The binder, a nanobody, covers a mostly greasy patch on its target, the ribosomal silencing factor RsfS from Clostridia. A strand face carrying aromatic and aliphatic side chains lies at the centre, with a helix on one side and a flexible-looking loop on the other. Charged residues dot the rim, so the surface offers both oily contacts and polar anchor points. Everything told here, structures and outcomes alike, comes from computation; none of it has been measured.

Target, RsfS: MTLDPGVLAETAVRAARSKKAYDIVVLNISTSSIMADNFLICTGRSTIHVKSIAEGIIEEIEKEAGLVPRLEGWRQAKWILMDYGSLIVHVFLEEDRKFYNLERLWGDAGKLGLARNE

Starting nanobody: QVQLVESGGGLVQAGDSLRLSCAASGRTFGALGSGWFRQALGKEREFVAVISLSTGRTYYTDSVKGRFTISRDNAKNTVYLQMNSLKPEDTAVYYCARFVLPLGGDVDSPAGYAYWGQGTQVTVSS

Computed backbone of the complex, before any changes:
């Protein structure tokens, strides 16, 4: 099953919200990079919360789309990366999000309205 | 920690083909792609091609489009550059590298790449 990249991002945002992730941002990078269509970037308050957010996203995307990610960073849970190809999901602790600052590094990508104030 | 090793270079005549390989010792956190650059004597290193390790999407510099094909075998941690219809202008040292998430940047700029290999010489005689 092939999903529209925007639909996959919306599914991931919904799952992140249900797990109370905060500072949820979706960047559309498809016009500036071949590596993905969207990044989802969000924050958990603790390593346990970061894992809970990631689990929720994995479960919901598998249920809705039948996809599983290439998963990185699980053990330390300071930055969990879930690579679905067209969508790359980043769940950070707050300090690690500030340090890596992917939103700034990946430039002029537009924000989708799905994540504001979450 | 990751080491990239290029192979397959050599001396060939114009019109010939070569296949370069880039073998990696493992996968690095945040590596999104693998690319090839080349550097001719007296020139700056220039972008040739890149492939996304997850999706297989590719991008080529204009001068090689239609002649070169980048491909991947994720099971072997290896990326290939099939070079057909070689020209003397393709003579260079060819380097592979990983495009990594924390560096960012454009896929055709060396600034976003890390874990550079040692290079393999390709020489195309007329």
């Amino acid at each position: 099953m092939t999903l529209d990249p925007g639909v996959l991002a919306e599914t991931a945002v919904r799952a992140a919200r249900s797990k109370k992730a905060y500072d949820i941002v979706v960047l559309n990078i498809s016009t500036s990079s071949i590596m993905a269509d969207n990044f989802l970037i969000c924050t958990g308050r603790s390593t346990i919360h970061v894992k809970s957010i990631a689990e929720g996203i994995i479960e919901e995307i598998e249920k809705e789309a039948g996809l599983v990610p290439r998963l990185e960073g699980w053990r330390q849970a300071k930055w969990i990366l879930m690579d679905y190809g067209s969508l790359i999901v980043h769940v950070f602790l707050e300090e690690d999000r500030k340090f890596y600052n992917l939103e700034r590094l990946w430039g002029d990508a537009g924000k989708l309205g799905l994540a504001r104030n979450e | 920690q990751v080491q990239l090793v290029e192979s397959g270079g050599g001396l060939v005549q114009a019109g010939d083909s070569l296949r370069l390989s880039c073998a990696a010792s493992g996968r690095t956190f945040g590596a999104l792609g693998s690319g090839w650059f080349r550097q001719a004597l007296g020139k700056e290193r220039e972008f040739v091609a890149v492939i996304s390790l997850s999706t297989g999407r590719t991008y080529y510099t204009d001068s090689v489009k239609g002649r070169f094909t980048i491909s991947r075998d994720n099971a072997k941690n290896t990326v290939y550059l099939q070079m057909n219809s070689l020209k003397p202008e393709d003579t260079a040292v060819y380097y592979c590298a990983r495009f990594v998430l924390p560096l960012g940047g454009d896929v055709d700029s060396p600034a976003g790449y890390a874990y550079w290999g040692q290079g393999t010489q390709v020489t195309v005689s007329s």

In the starting model, CDR1 lays F29 over the target's E72, W79 and L81, while L32 reaches M35, I88 and W106. CDR2 contributes R57, which pairs with D37 and rests on I34, and S54, which hydrogen-bonds to D83. CDR3 brings F99 and L101 into the greasy centre. This design is the first template.

Trial 1 combines three replacements: L to W at position 32 (CDR1), V to L at position 50 (CDR2) and L to I at position 101 (CDR3). L32 touches M35, I88 and W106; V50 only grazes I34 and M35; L101 covers F39, W79, L81, H90 and W106, with a backbone hydrogen bond to W106. Under this trio, binding to the target is predicted to be far worse, and the template stands. The model settles on no reliable placement, so there are no new contacts to read. Tryptophan's extra bulk at 32 may be one problem, but the trio can't be untangled.

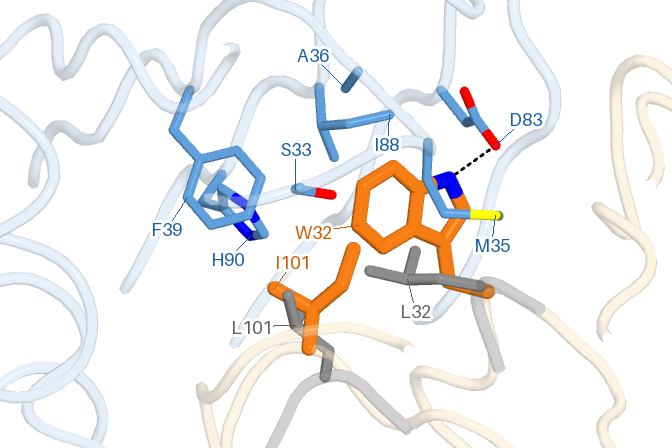
L32W and L101I near target residues M35, F39, I88 and H90, with the old side chains in gray, the new ones in orange and the target in blue. In every panel, a dashed line is a polar contact in that particular model; the text goes by what most predictions agree on, which may be fewer bonds.

Trial 2 changes three CDR1 neighbors: A to M at position 31, L to Y at position 32 and G to L at position 33. A31 sits at the edge of R70, L32 fills the space by M35, I88 and W106, and G33 lightly meets M35. For this triple variant, binding to the target probably deteriorates, and by a wide margin; the template is kept. Again no trustworthy pose emerges. All three side chains grow, so crowding is a plausible cause, though not one that can be pinned to a single position.

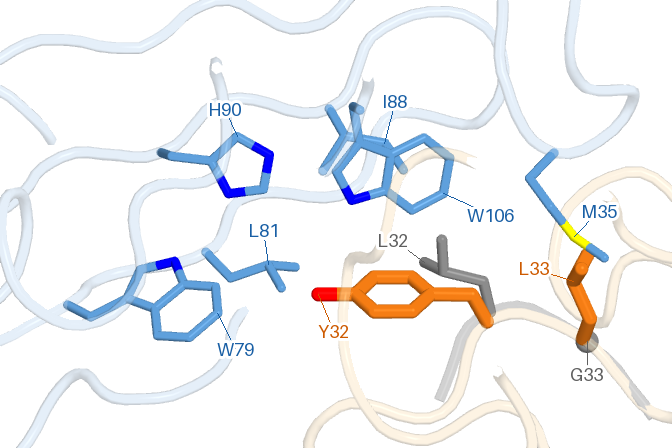
L32Y and G33L, laid onto the earlier design's pose, near target residues M35, W79, I88 and W106.

Trial 3 is a single replacement in CDR2, S to N at position 52. The serine lies close to I34 and M35 without much contact. Bottom line on S52N: improved binding, according to the model, so N52 joins the template. The asparagine side chain now hydrogen-bonds to the backbone of I34 and M35 and rests against M35, while the binder's Y59 settles on I34. The likely reason is reach: asparagine is longer than serine and carries an amide well suited to bonding with exposed backbone.

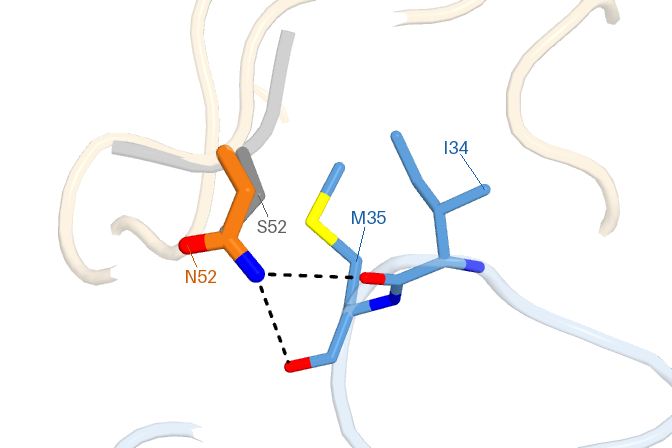
S52N beside target residues I34 and M35.

Trial 4 puts Y in place of G at position 105, in CDR3. The glycine has no steady contact with the target. Under G105Y, binding to the target is predicted to be far worse, and the template is unchanged. The model finds no dependable position for the tyrosine. Going from no side chain to a large aromatic one may be more than this loop can absorb as it stands.

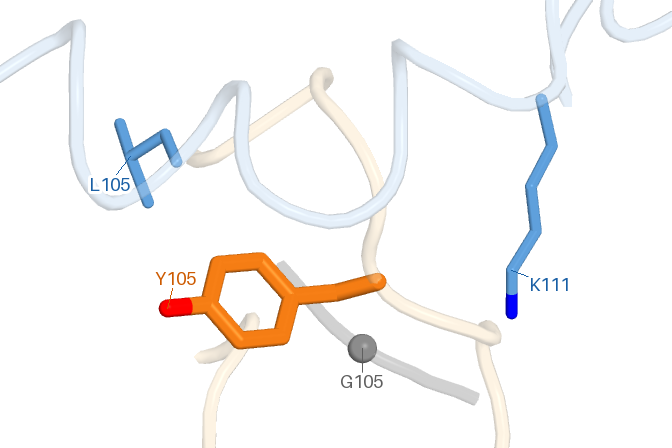
G105Y near target residues L105 and K111.

Trial 5 replaces P with Y at position 102, also in CDR3. The proline rests on W79. For the P102Y variant, binding to the target probably improves, and Y102 is carried forward beside N52. The tyrosine keeps W79 and adds Y100. Nearby, L101 gains L102 but gives up F39 and L81, and L32 lets go of W106. A plausible reason is that an aromatic ring suits a spot lined by two aromatic target residues.

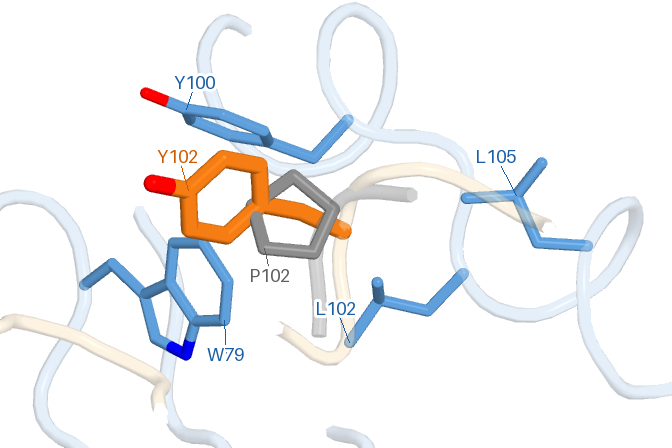
P102Y beside target residues W79, Y100 and L102.

Trial 6 repeats G to Y at position 105, this time with N52 and Y102 in the template. G105 still has no steady partner on the target. Bottom line on G105Y in this setting: much poorer predicted binding, so glycine stays. Here the tyrosine does find a place, against R116, but R57 loses I34 and Y102 loses Y100, while L101 regains F39. The new contact probably doesn't repay the disturbance to its neighbors.

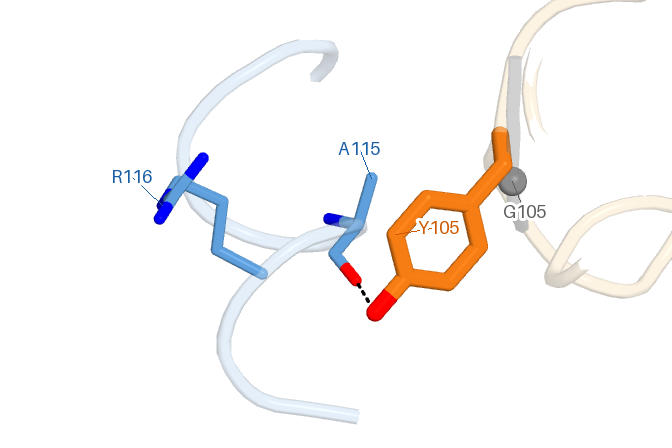
G105Y near target residues A115 and R116.

Trial 7 joins F to T at position 29 (CDR1) with T to E at position 58 and Y to I at position 59 (both CDR2). F29 covers E72, W79 and L81; T58 hovers near I34; Y59 rests on I34. Under this combination, binding to the target is predicted to be far worse, and the template remains. T29 keeps only W79, I59 keeps I34, and E58 finds no steady partner. The hydrogen bonds from N52 to I34 and from S54 to D83 disappear, as does the R57 salt bridge with D37. A small threonine likely covers the oily strand poorly, though the other two changes may share the blame.

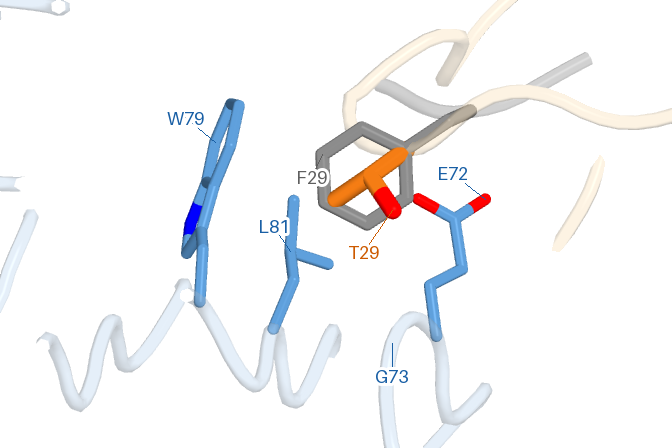
F29T near target residues E72, W79 and L81.

Trial 8 changes S to N at position 54 (CDR2), and L to Q at position 101 and Y to R at position 102 (both CDR3). S54 hydrogen-bonds to D83, L101 covers W79, H90 and L102, and Y102 covers W79 and Y100. For this variant, binding to the target probably deteriorates, so none of the three is kept. N54 holds D83 and adds R70. Q101 hydrogen-bonds to H90 and touches F39 and I88, but leaves W79 and L102; R102 retains only Y100. The R57 salt bridge with D37 also goes. Polar and charged side chains probably suit this greasy centre less well, but the three effects aren't separated.

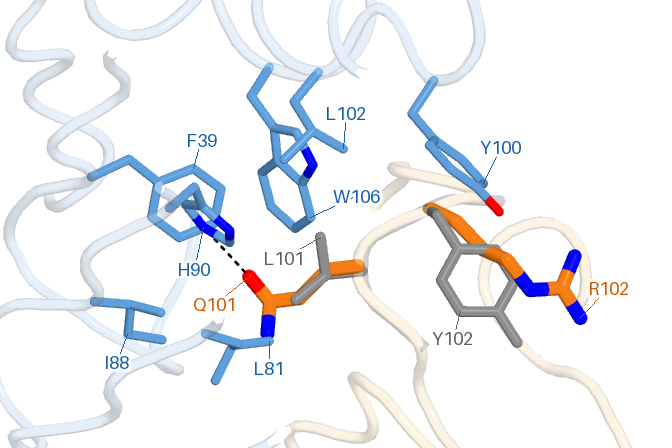
L101Q and Y102R near target residues F39, I88, H90, Y100 and L102.

Trial 9 isolates position 29 in CDR1, with F to L. The phenylalanine spans E72, W79 and L81. Bottom line on F29L: far poorer binding, as modelled, and F29 stays. The leucine still meets E72 and W79 but no longer L81. It is greasy too, so the loss probably reflects the missing aromatic ring and its broader surface.

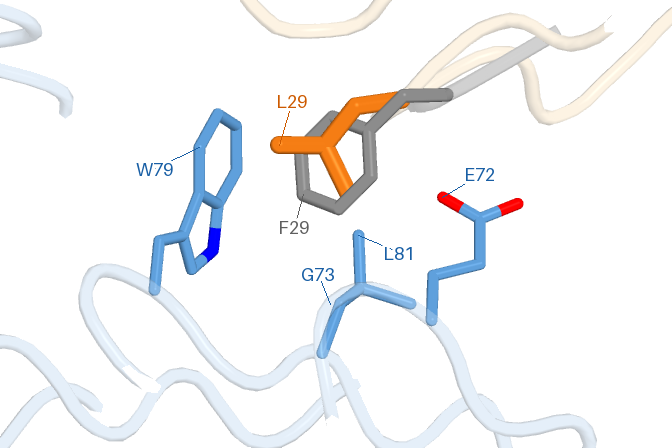
F29L near target residues E72, W79 and L81.

Trial 10 makes three replacements in CDR3: G to Y at position 105, S to G at position 109 and A to S at position 111. None of the old residues holds a steady contact with the target. Under this trio, binding to the target is predicted to be better, and all three changes enter the template. Y105 now lies against L105 and W106, whereas G109 and S111 touch nothing steadily. Since G105Y alone fares badly on the same template, one or both of its companions must matter; they may let the loop place the ring differently, but the contacts don't show how.

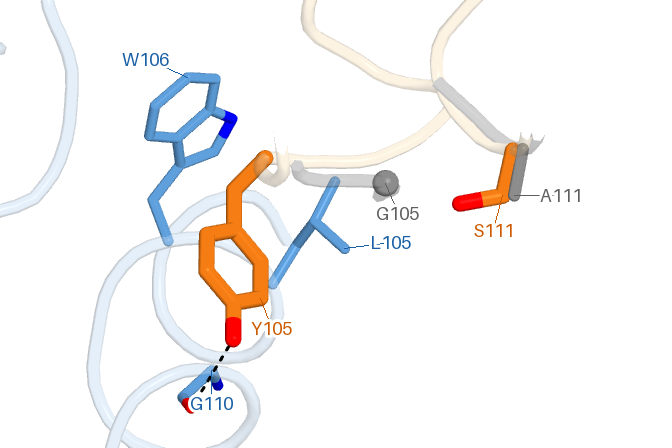
G105Y and A111S near target residues L105, W106 and G110, with the old binder laid onto the new pose.

Trial 11 pairs two CDR1 changes, R to H at position 27 and L to K at position 32, with T to R at position 58 in CDR2. R27 sits near the like-charged R70, L32 covers M35 and I88, and T58 skims I34. For this variant, binding to the target probably deteriorates, and the template holds. H27 hydrogen-bonds to E72, and K32 forms salt bridges with E72 and D83, yet L101 shifts away from W79 and H90, and N52 no longer rests on M35. The new polar contacts perhaps don't compensate for a greasy side chain lost at 32.

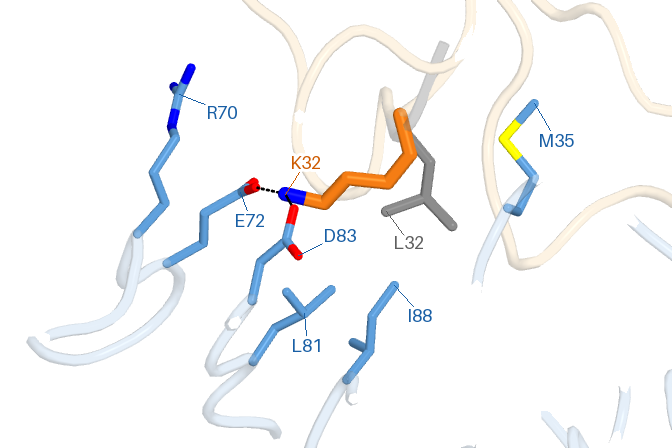
L32K near target residues M35, E72, L81, D83 and I88.

Trial 12 takes R to L at position 27 (CDR1), with I to E at position 51 and N to G at position 52 (both CDR2). R27 is still close to R70, I51 brushes I34, and N52 bonds to the backbone of I34 and M35. Bottom line on this trio: far poorer predicted binding, with nothing carried forward. L27 has no steady partner, and E51 and G52 make only glancing contact. T55 and R57 pick up hydrogen bonds to the loop backbone, but F29 drops L81. Glycine has no side chain with which to replace N52's bonds, a likely part of the cost.

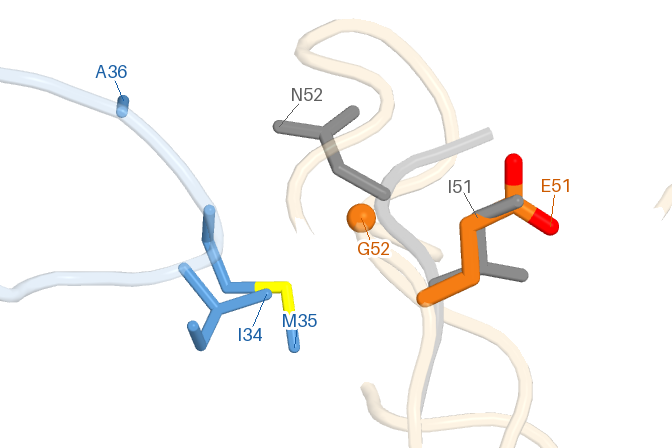
I51E and N52G near target residues I34 and M35.

Trial 13 tests position 27 in CDR1 alone, with R to S. The arginine's only notable neighbor is R70, which carries the same charge. Under R27S, binding to the target is predicted to be about the same, and the template keeps its arginine. The serine has no steady contact. The arginine seems to contribute little here, so there is little to lose.

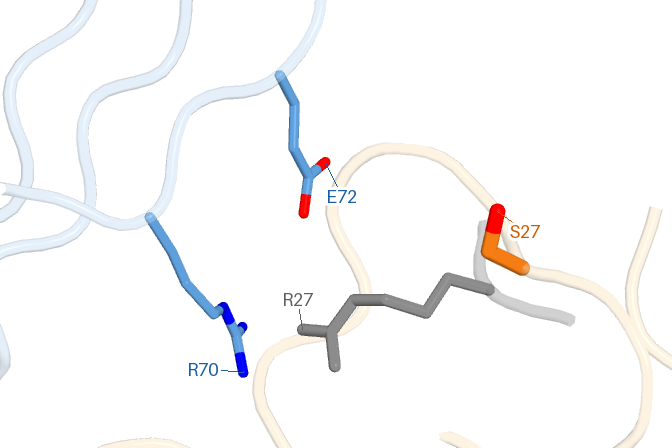
R27S near target residues R70 and E72.

Trial 14 replaces F with L at position 99, in CDR3. The phenylalanine bridges M35 and W106. For the F99L variant, binding to the target probably deteriorates sharply, and F99 is retained. The leucine keeps M35 but loses W106, and the binder's V107 comes away from M35. An aromatic side chain likely suits the tryptophan better than a smaller aliphatic one.

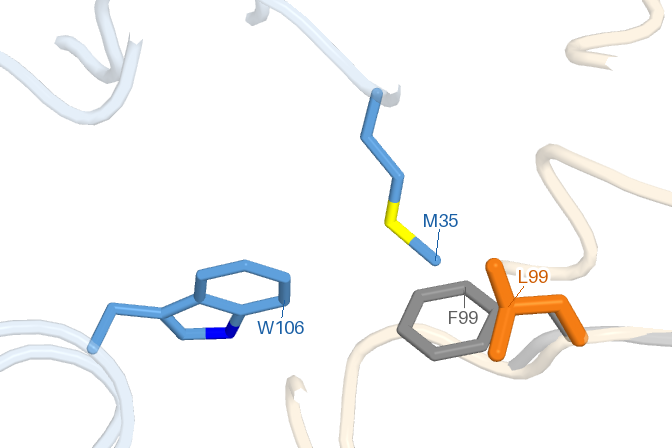
F99L beside target residues M35 and W106.

Trial 15 changes the same CDR3 position, F to V at 99. The starting point is again a ring touching M35 and W106. Bottom line on F99V: much poorer binding by the model's estimate, so the template persists. The valine also keeps M35 and loses W106. Y59 gains I34, and R27 moves off from R70, but neither shift appears to make up for the missing ring.

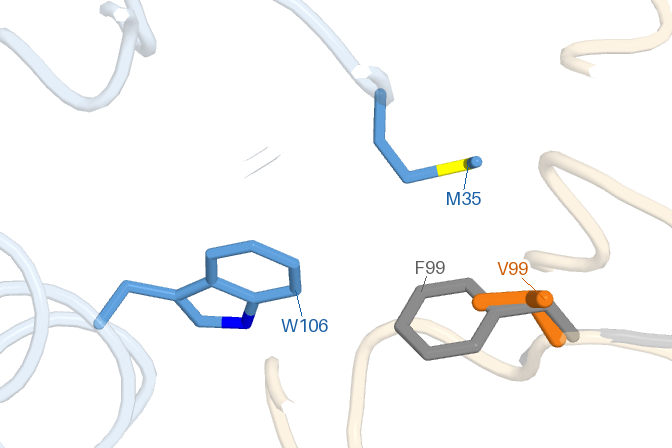
F99V beside target residues M35 and W106.

Trial 16 combines G to W at position 33 (CDR1) with I to F at position 51 and S to H at position 54 (both CDR2). G33 lightly meets M35, I51 grazes I34, and S54 hydrogen-bonds to D83. Under this set, binding to the target is predicted to be far worse, and the template is untouched. The model offers no believable arrangement. Three larger side chains at once may simply overfill the space, though which matters most is unknown.

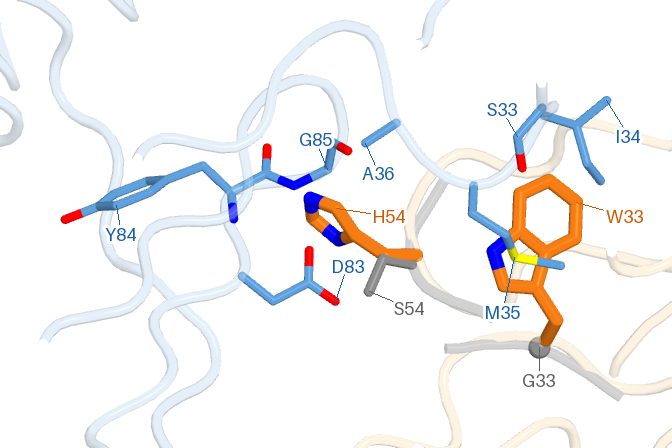
G33W and S54H, laid onto the earlier design's pose, near target residues M35, D83 and G85.

The best design overall is therefore the template from trial 10, which carries S52N, P102Y, G105Y, S109G and A111S. Its binding is predicted to be far better than that of the starting nanobody.

Final design: QVQLVESGGGLVQAGDSLRLSCAASGRTFGALGSGWFRQALGKEREFVAVINLSTGRTYYTDSVKGRFTISRDNAKNTVYLQMNSLKPEDTAVYYCARFVLYLGYDVDGPSGYAYWGQGTQVTVSS

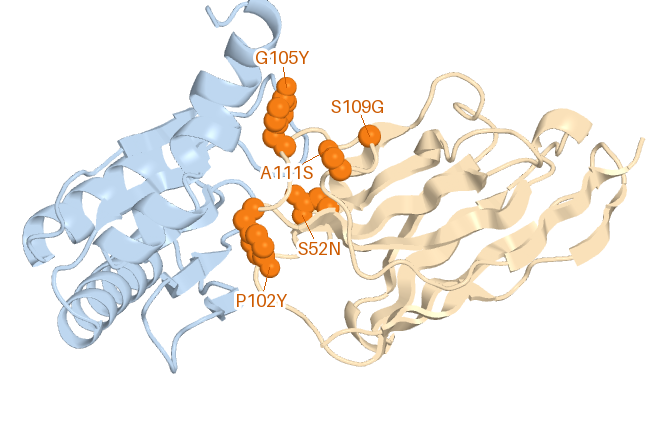
The whole final complex, with the target in pale blue, the binder in pale orange and the side chains that differ from the start as orange spheres.

What this target wants, as far as the predictions go, is a greasy, aromatic core with polar anchors around it. The clearest demands are at 29 and 99. F29 covers W79 and L81, F99 reaches M35 and W106, and even greasy aliphatic replacements there are strongly disfavored. Position 102 favors tyrosine over proline, beside W79 and Y100. Leucine looks like the safe choice at 101 and 32, but every alternative there arrived with other changes, so that advice is tentative.

Around the core, the predictions favor asparagine at 52, whose side chain bonds to the backbone of I34 and M35. S54 with D83, and R57 with D37, look like anchors worth keeping, although S54 was changed only in combinations and R57 never was. Position 27 appears tolerant: serine does about as well as arginine.

Tyrosine at 105 is favored only together with G109 and S111, a reminder that a loop residue should be judged with its neighbors. What to avoid is shrinking the rings at 29 and 99. More cautiously, the predictions also advise against putting charge into the greasy centre, or bulk at position 33, where glycine faces M35.